# Tuning a nanobody against a GntR-type protein

The starting design was a 120-residue nanobody, modelled against a mostly helical surface of an HTH gntR-type domain-containing protein from Bacillota.

Target sequence: MLAFDSFRMEEGVPIYLQIMRFVERSIAAGTARDQEELPSRRTLSAMLGVNPNTVQKAYRLLEEEGLMESRSGAKSVLTLDERKVRDVRTKLLEGEIAVLVAALKETGSSKEEALELVARLWDREGGEL

Starting nanobody: QVQLQESGGGLVQPGGSLRLSCAASGFNILLYPMYWVRQAPEKGLEWVSTIVDYYGKIYYKDSVKGRFTVSRDNAKNTLYLQMNSLKPEDAAQYYCATGSGSGSGSGGYRGQGTQVTVSS

A model of the two together, with the target as the first chain:
Amino acid sequence: MLAFDSFRMEEGVPIYLQIMRFVERSIAAGTARDQEELPSRRTLSAMLGVNPNTVQKAYRLLEEEGLMESRSGAKSVLTLDERKVRDVRTKLLEGEIAVLVAALKETGSSKEEALELVARLWDREGGEL
Amino acid sequence: QVQLQESGGGLVQPGGSLRLSCAASGFNILLYPMYWVRQAPEKGLEWVSTIVDYYGKIYYKDSVKGRFTVSRDNAKNTLYLQMNSLKPEDAAQYYCATGSGSGSGSGGYRGQGTQVTVSS
């Protein structure tokens, strides 16, 4: 069963989106695997102290994105393959890069300057962490 | 199929206001980066604003900060650009766009645009 003990709630963001993003980050990191069960709506609601409808909304989004299926007995399981995991990683990475690009544009940096800096830091840090 | 449709452009006097809409279908705008860009005659595409997702900060080109505001309506799957204190230099074709990593295929998507004209 996917663990939520590292989930941290942030103010100013809809809780159902935070739940969905936590599951997506777990998929991208490889800690959530194909056929792994998600906590029931009731169980996760009790664990996080949130409305059960908030959990249901998050689970519906995961299902709509093709990352989860509902099964008999109100069980919810992840339905993943290599393509889905790669697509989730790309989506999350694009989001982080979009933040960086926007910040660089706000400072007036050129595309060429930004790319040169990325290349230098990439080589210098050598796959840090 | 991903589609984006801009509307709400028009003619305004300097200092006027307009609200642009970007109706999206085929994906959930809360889950993907969204952009406003514009193109004036004889110029390339100019970045205006970025909203990454619901968690993300909204970023603005320096020349529009304090005048332009991005917002979203989740129920309508629609992105907005509220433009106040419009200047002649804001006149352009305005486009909304989404990123290539949306799972909607290769390349990014943008709509056909809506024209904003600012003239005395």

Every structure and binding outcome here was computed rather than measured. Residues are numbered sequentially along each chain, not by an antibody scheme.

In the binder's CDR1 loop, L31, Y32 and P33 sat against target M20, E65, K91 and A98. In CDR2, Y54 and Y55 lay near target L17, while T50, V52 and Y59 followed the target helix from G95 to E106, joined by framework residues W47, Y60 and K65. CDR3 held target E94 through the backbone of S100 and G101.

Each round was compared with the reference, meaning the best design up to that point.

## 1. Y32D+Y59N+S100H

Binder Y32 hydrogen-bonded to target E65 and leaned on K91, Y59 covered target A102, A103 and E106, and the S100 backbone bonded to target E94. The combined change was predicted to hurt binding badly. No reliable pose emerged. Losing aromatic packing may have contributed, but the mutations could not be judged separately.

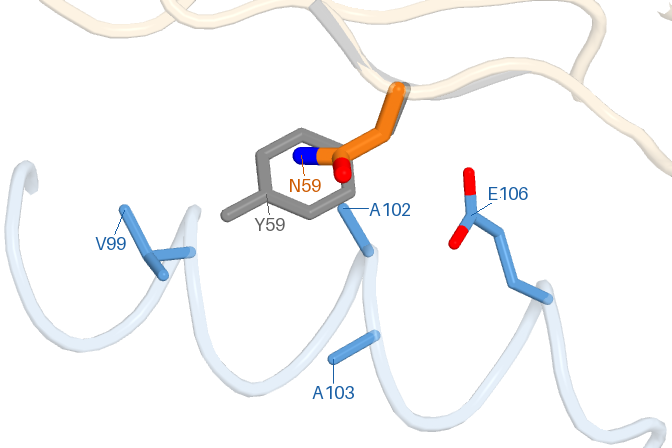
Y59N laid onto the earlier pose near target V99, A102, A103 and E106, with the old side chain gray, the new one orange and target residues blue. The close-ups each come from a single predicted structure, whose polar contacts are dashed; only those that persist from model to model count as bonds in the text.

## 2. L30F+Y35K

Binder L30 only grazed target Y16, as Y35 did target E94 and A98. The variant's predicted affinity decreased sharply. It could not be placed with confidence, suggesting that at least one of these positions mattered more than its light contacts implied.

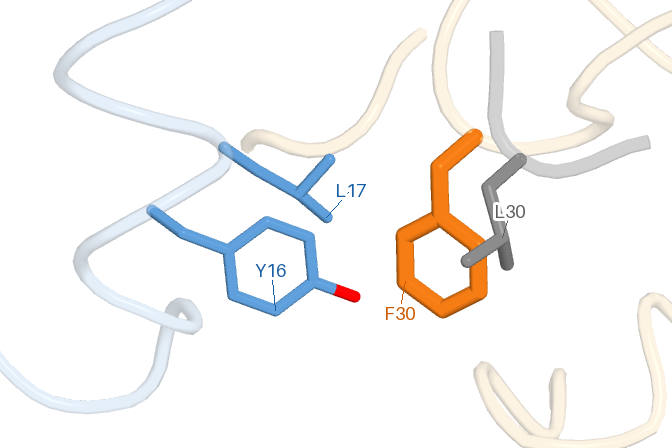
L30F beside target Y16 and L17.

## 3. Y32F+V52Y

Binder Y32 met target E65 and K91, while V52 nestled against target G95, A98 and V99. Scoring the pair suggested much poorer binding, with no dependable pose. Tyrosine may have been too bulky for the valine's place against the helix, although the loss of the Y32 hydroxyl could also have mattered.

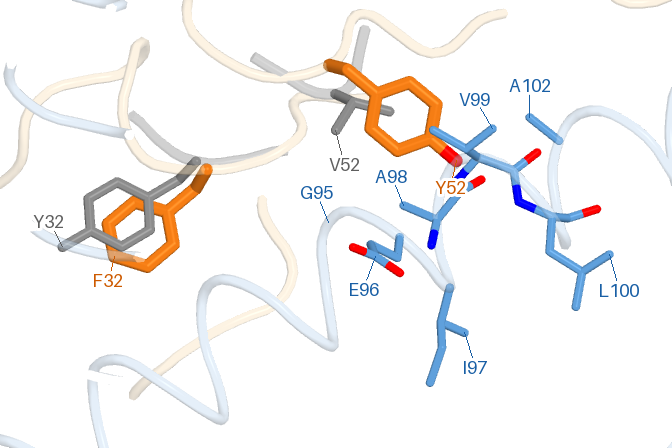
V52Y and Y32F laid onto the earlier pose, with target residues including G95, A98 and V99.

## 4. P33E

Binder P33 rested on target A98. Engineered into the reference, P33E greatly loosened predicted binding and left the pose uncertain. Glutamate probably suited this spot poorly, bringing a negative charge to a nonpolar contact near target E94 while removing proline's restraint on the loop.

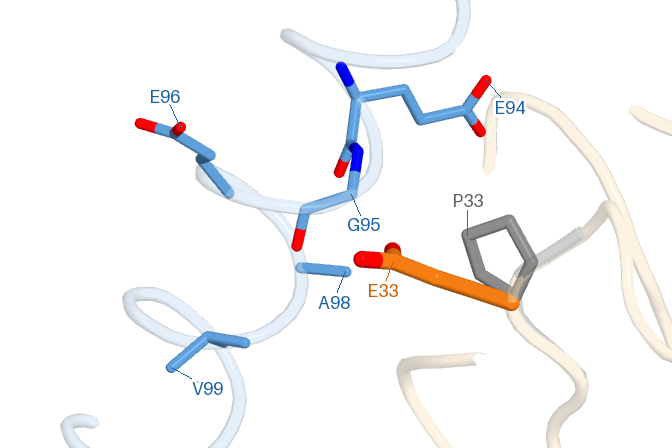
P33E laid onto the earlier pose near target E94, G95, E96, A98 and V99.

## 5. Y35K

Binder Y35, in light contact with target E94 and A98, was now mutated alone. Once Y35K was introduced, the nanobody became a far weaker binder in the model. No trustworthy pose remained, so this mutation was enough to account for round 2. Despite the nearby glutamate, lysine was a poor substitute, perhaps because the ring supported the binder's own loops.

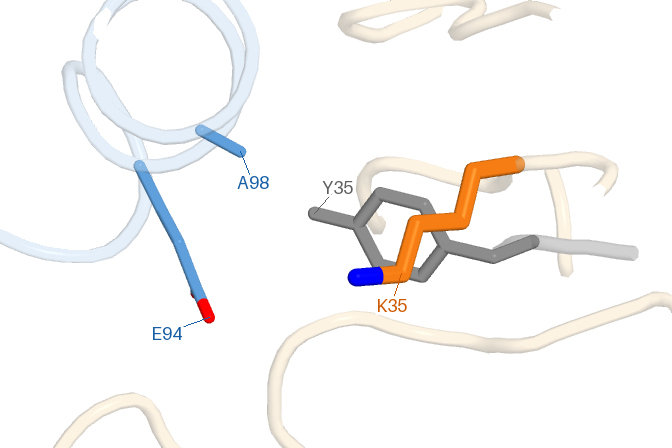
Y35K beside target E94 and A98.

## 6. Y55V

Binder Y55 lay against target V13 and L17. Under Y55V, the interface was expected to become neither stronger nor weaker, and the reference stayed. Valine merely brushed V13, but binder L30 gained contact with target L17, and binder Y54 with target Q18, possibly offsetting the loss.

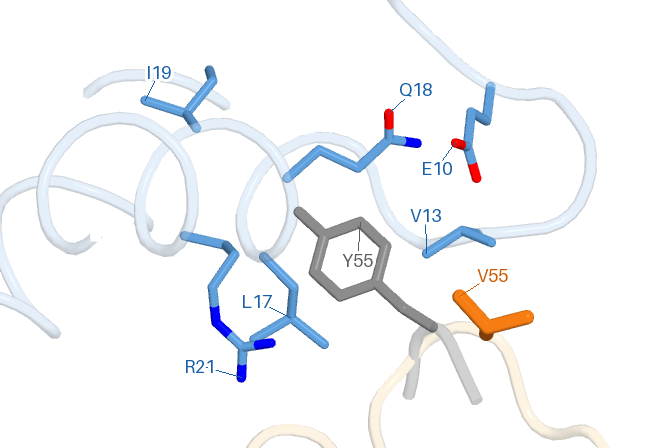
Y55V with target residues including V13, L17 and Q18.

## 7. Y32S

Binder Y32 offered a hydrogen bond to target E65 and packing against K91. The Y32S change hurt predicted binding, and its placement was unreliable. Serine keeps a hydroxyl, but it probably lacked the reach and surface of the tyrosine.

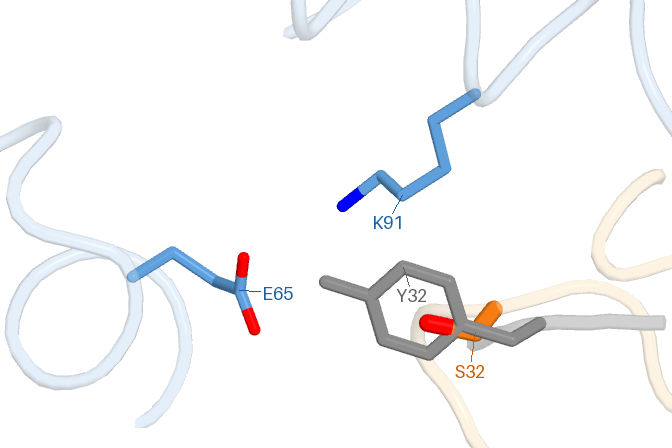
Y32S beside target E65 and K91.

## 8. Y54V

Binder Y54 touched target P14 and L17. The Y54V variant's computed affinity was roughly maintained, and the mutation was not kept. Valine settled against target V13 and L17, and binder L30 also reached L17, while binder Y32 lost its bond to target E65. In this pose, a smaller hydrophobic residue seemed adequate.

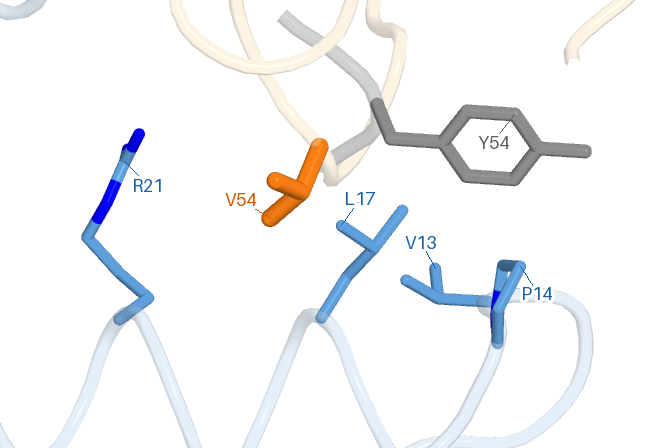
Y54V among target V13, P14, L17 and R21.

## 9. S100M

Binder S100 hydrogen-bonded to target E94 through its backbone. Scoring S100M suggested better binding, and it became the reference.

Methionine itself hardly met E94, but the pose shifted. Binder Y35 now pressed against E94 and hydrogen-bonded to it, and binder P33 moved from target A98 to G95. Some packing with target V99 and K105 was lost. The benefit probably came from this repositioning rather than from a direct methionine contact.

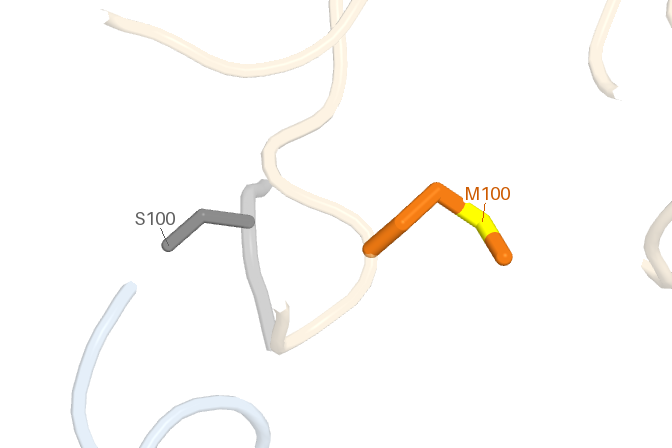
S100M, with the old binder laid onto the new pose.

## 10. K57Y+S102G

Binder K57 had no consistent target contact, and S102 only skimmed target D87. Added to the new reference, these mutations severely loosened modelled binding. The pose was unresolved, and the sparse original contacts did not explain the drop.

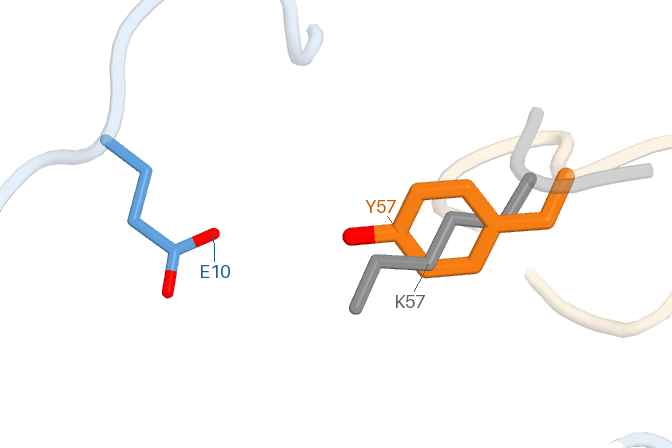
K57Y near target E10.

## 11. V52R+Y54N+G103R

In the reference, binder V52 sat on target G95 and E96, Y54 contacted target L17 and R21 with hydrogen bonds to the latter, and G103 grazed target D87. With all three mutated, the nanobody became a much weaker predicted binder, lacking a convincing pose. As in round 3, a large residue at position 52 may have crowded the helix, but neither round isolated that effect.

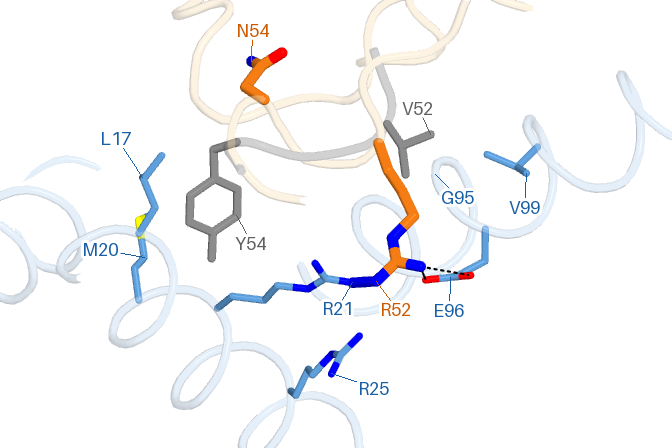
V52R and Y54N with target residues including L17, R21, G95 and E96.

## 12. I29S+K57Y+M100S

Neither I29 nor K57 of the binder engaged the target steadily, and M100 just reached target E94. Under these mutations, the interface was predicted to become stronger. This became the reference, carrying I29S+K57Y with the original S100 restored.

The pose shifted again. Binder S100 regained its backbone bond to target E94, Y57 met target V99, L30 met target Y16, and Y54 added target M20, although Y35 lost its bond to target E94. Binder S29 made no lasting contact, so any effect it had was probably indirect. No single mutation could take the credit.

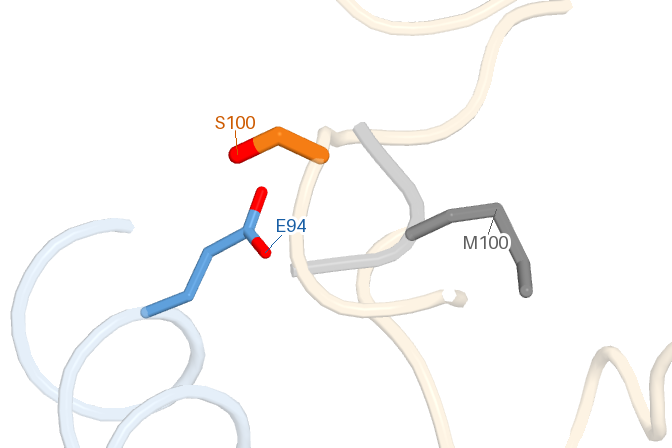
M100S beside target E94, with the old binder laid onto the new pose.

## 13. L31W+Y54W

Binder L31 touched target M20 and E65. Binder Y54 now sat among target L17, M20, R21, E24 and K91, hydrogen-bonding to R21 and E24. The double tryptophan variant's predicted affinity decreased steeply.

Binder W31 added target L61 and K91 and a hydrogen bond to E65, but binder W54 touched only target K91 and G95. Losing the tyrosine's network probably outweighed the added contacts, though either mutation could have been harmful.

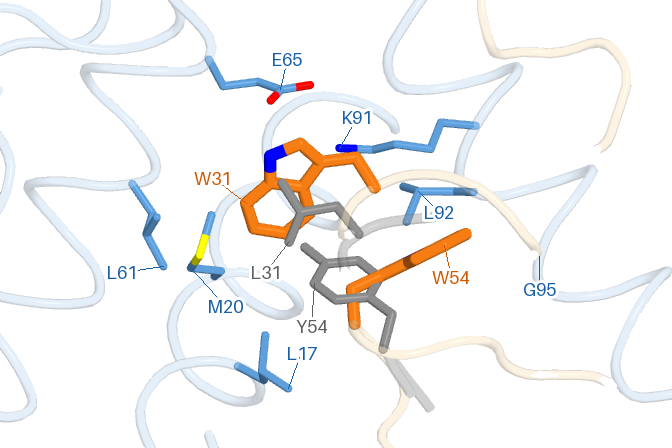
Y54W and L31W with target residues including M20, L61, E65, K91 and G95.

## 14. Y54S

This round changed only binder Y54, which spanned target L17, M20, R21, E24 and K91. The Y54S change was computed to hurt binding. Serine retained just a backbone hydrogen bond to R21, and binder Y55 and G101 lost their bonds to target L92 and E94, respectively. Valine had been tolerated in the starting pose, but the shifted pose appeared to depend on tyrosine's ring and hydroxyl.

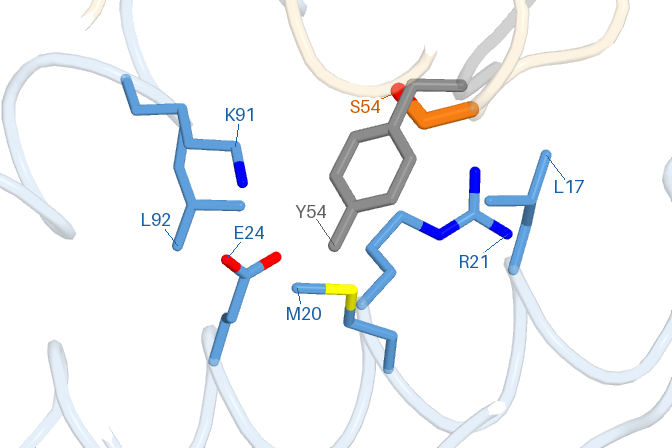
Y54S among target L17, M20, R21, E24, K91 and L92.

## 15. Y32G

In this reference, binder Y32 leaned on target K91 without bonding to E65. The Y32G variant's modelled affinity decreased. Glycine scarcely reached target K91 and G95, and the pose moved, costing binder L30, L31 and P33 their respective contacts with target Y16, E65 and A98. Together with Y32S, this suggested that the ring helped seat CDR1.

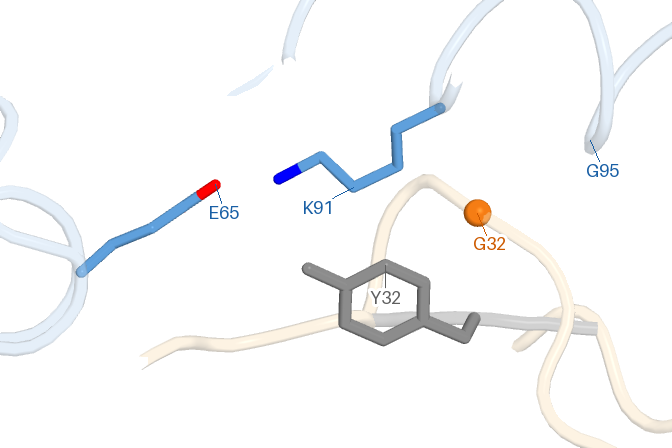
Y32G near target E65, K91 and G95.

## 16. S29L+S102G

Binder S29 had no stable target partner, and S102 brushed target E94. Scoring the pair suggested essentially unchanged binding, so the reference stayed. Neither new residue held a target contact. Hydrogen bonding to E94 passed from binder G101 to Y35 and G99, perhaps an even trade. Both mutations from round 10 had now been tolerated separately, hinting that their effect depended on the surrounding sequence or pose.

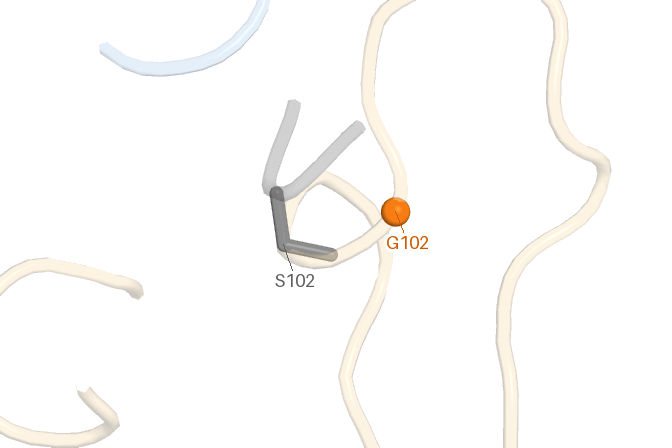
S102G, with the old binder laid onto the new pose.

## 17. Y32D+Y55I

Binder Y32 rested on target K91, while Y55 contacted target R21, G95 and E96 and hydrogen-bonded to the backbone of target L92. Built into the reference, the mutations drastically loosened predicted binding, leaving no credible pose. Aspartate may have been repelled by target E65, and isoleucine has no hydroxyl to offer L92. Their separate costs remained unknown.

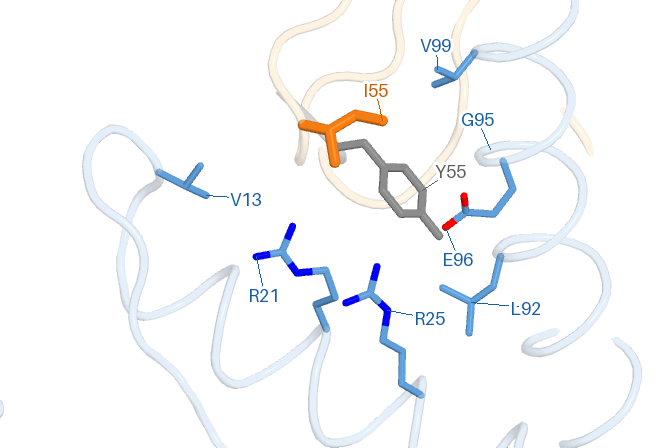
Y55I with target residues including R21, L92, G95 and E96.

## 18. Y57K+Y59K

Binder Y57 lay on target V99, and Y59 on target A102 and E106. Once both lysines were introduced, the nanobody became a tighter predicted binder and the new reference.

Binder K57 kept the V99 contact, while K59 stayed against A102 and formed a salt bridge with E106. Binder K65 also gained packing against E106. Lysine plausibly suited this helix because its hydrocarbon stem can cover nonpolar residues while its charged tip meets glutamate, though the two mutations were only tested together.

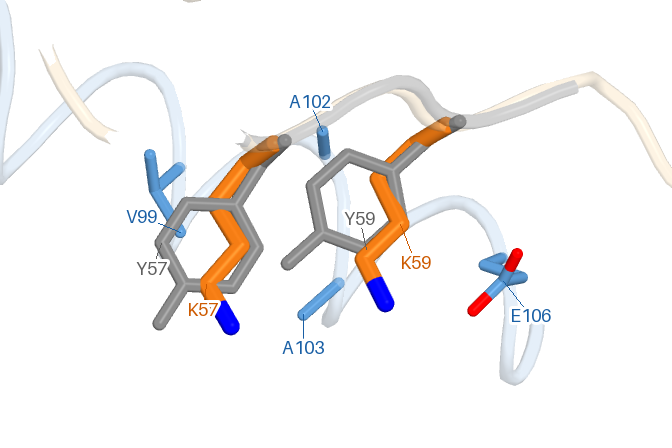
Y59K and Y57K beside target V99, A102, A103 and E106.

## What this target wants from a binder

The best design came from round 18. Because positions 57 and 100 had reverted, it differed from the start only by I29S+Y59K. Its predicted binding was far better than the start's, with moderate confidence in the modelled interface.

Final nanobody: QVQLQESGGGLVQPGGSLRLSCAASGFNSLLYPMYWVRQAPEKGLEWVSTIVDYYGKIKYKDSVKGRFTVSRDNAKNTLYLQMNSLKPEDAAQYYCATGSGSGSGSGGYRGQGTQVTVSS

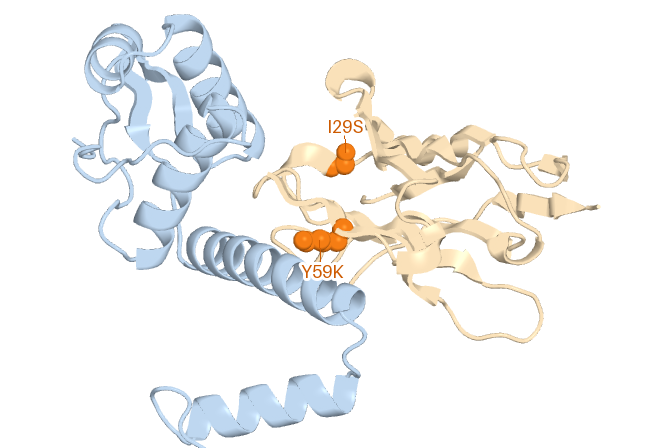
The final complex, with the target pale blue, the binder pale orange and side chains that differ from the start as orange spheres.

The predictions favored tyrosines at the heart of the interface. Binder Y54 bridged target helices and hydrogen-bonded to R21 and E24, Y55 reached the backbone of target L92, and Y32 engaged target E65 and K91. Valine was acceptable at 54 or 55 in the starting pose, but that tolerance should not be assumed once the binder shifts.

Around these residues, the predictions favored modest nonpolar side chains at binder positions 30, 31, 33 and 52, lysines at 59 and 65 facing target E106, and a backbone at 100 and 101 able to bond to target E94. Position 29 appeared permissive.

The changes to avoid were small residues at binder position 32, glutamate at 33, lysine at 35 and, in the final pose, serine at 54. Bulky residues at 52 and paired tryptophans at 31 and 54 were also disfavored, although that evidence came only from combined mutations.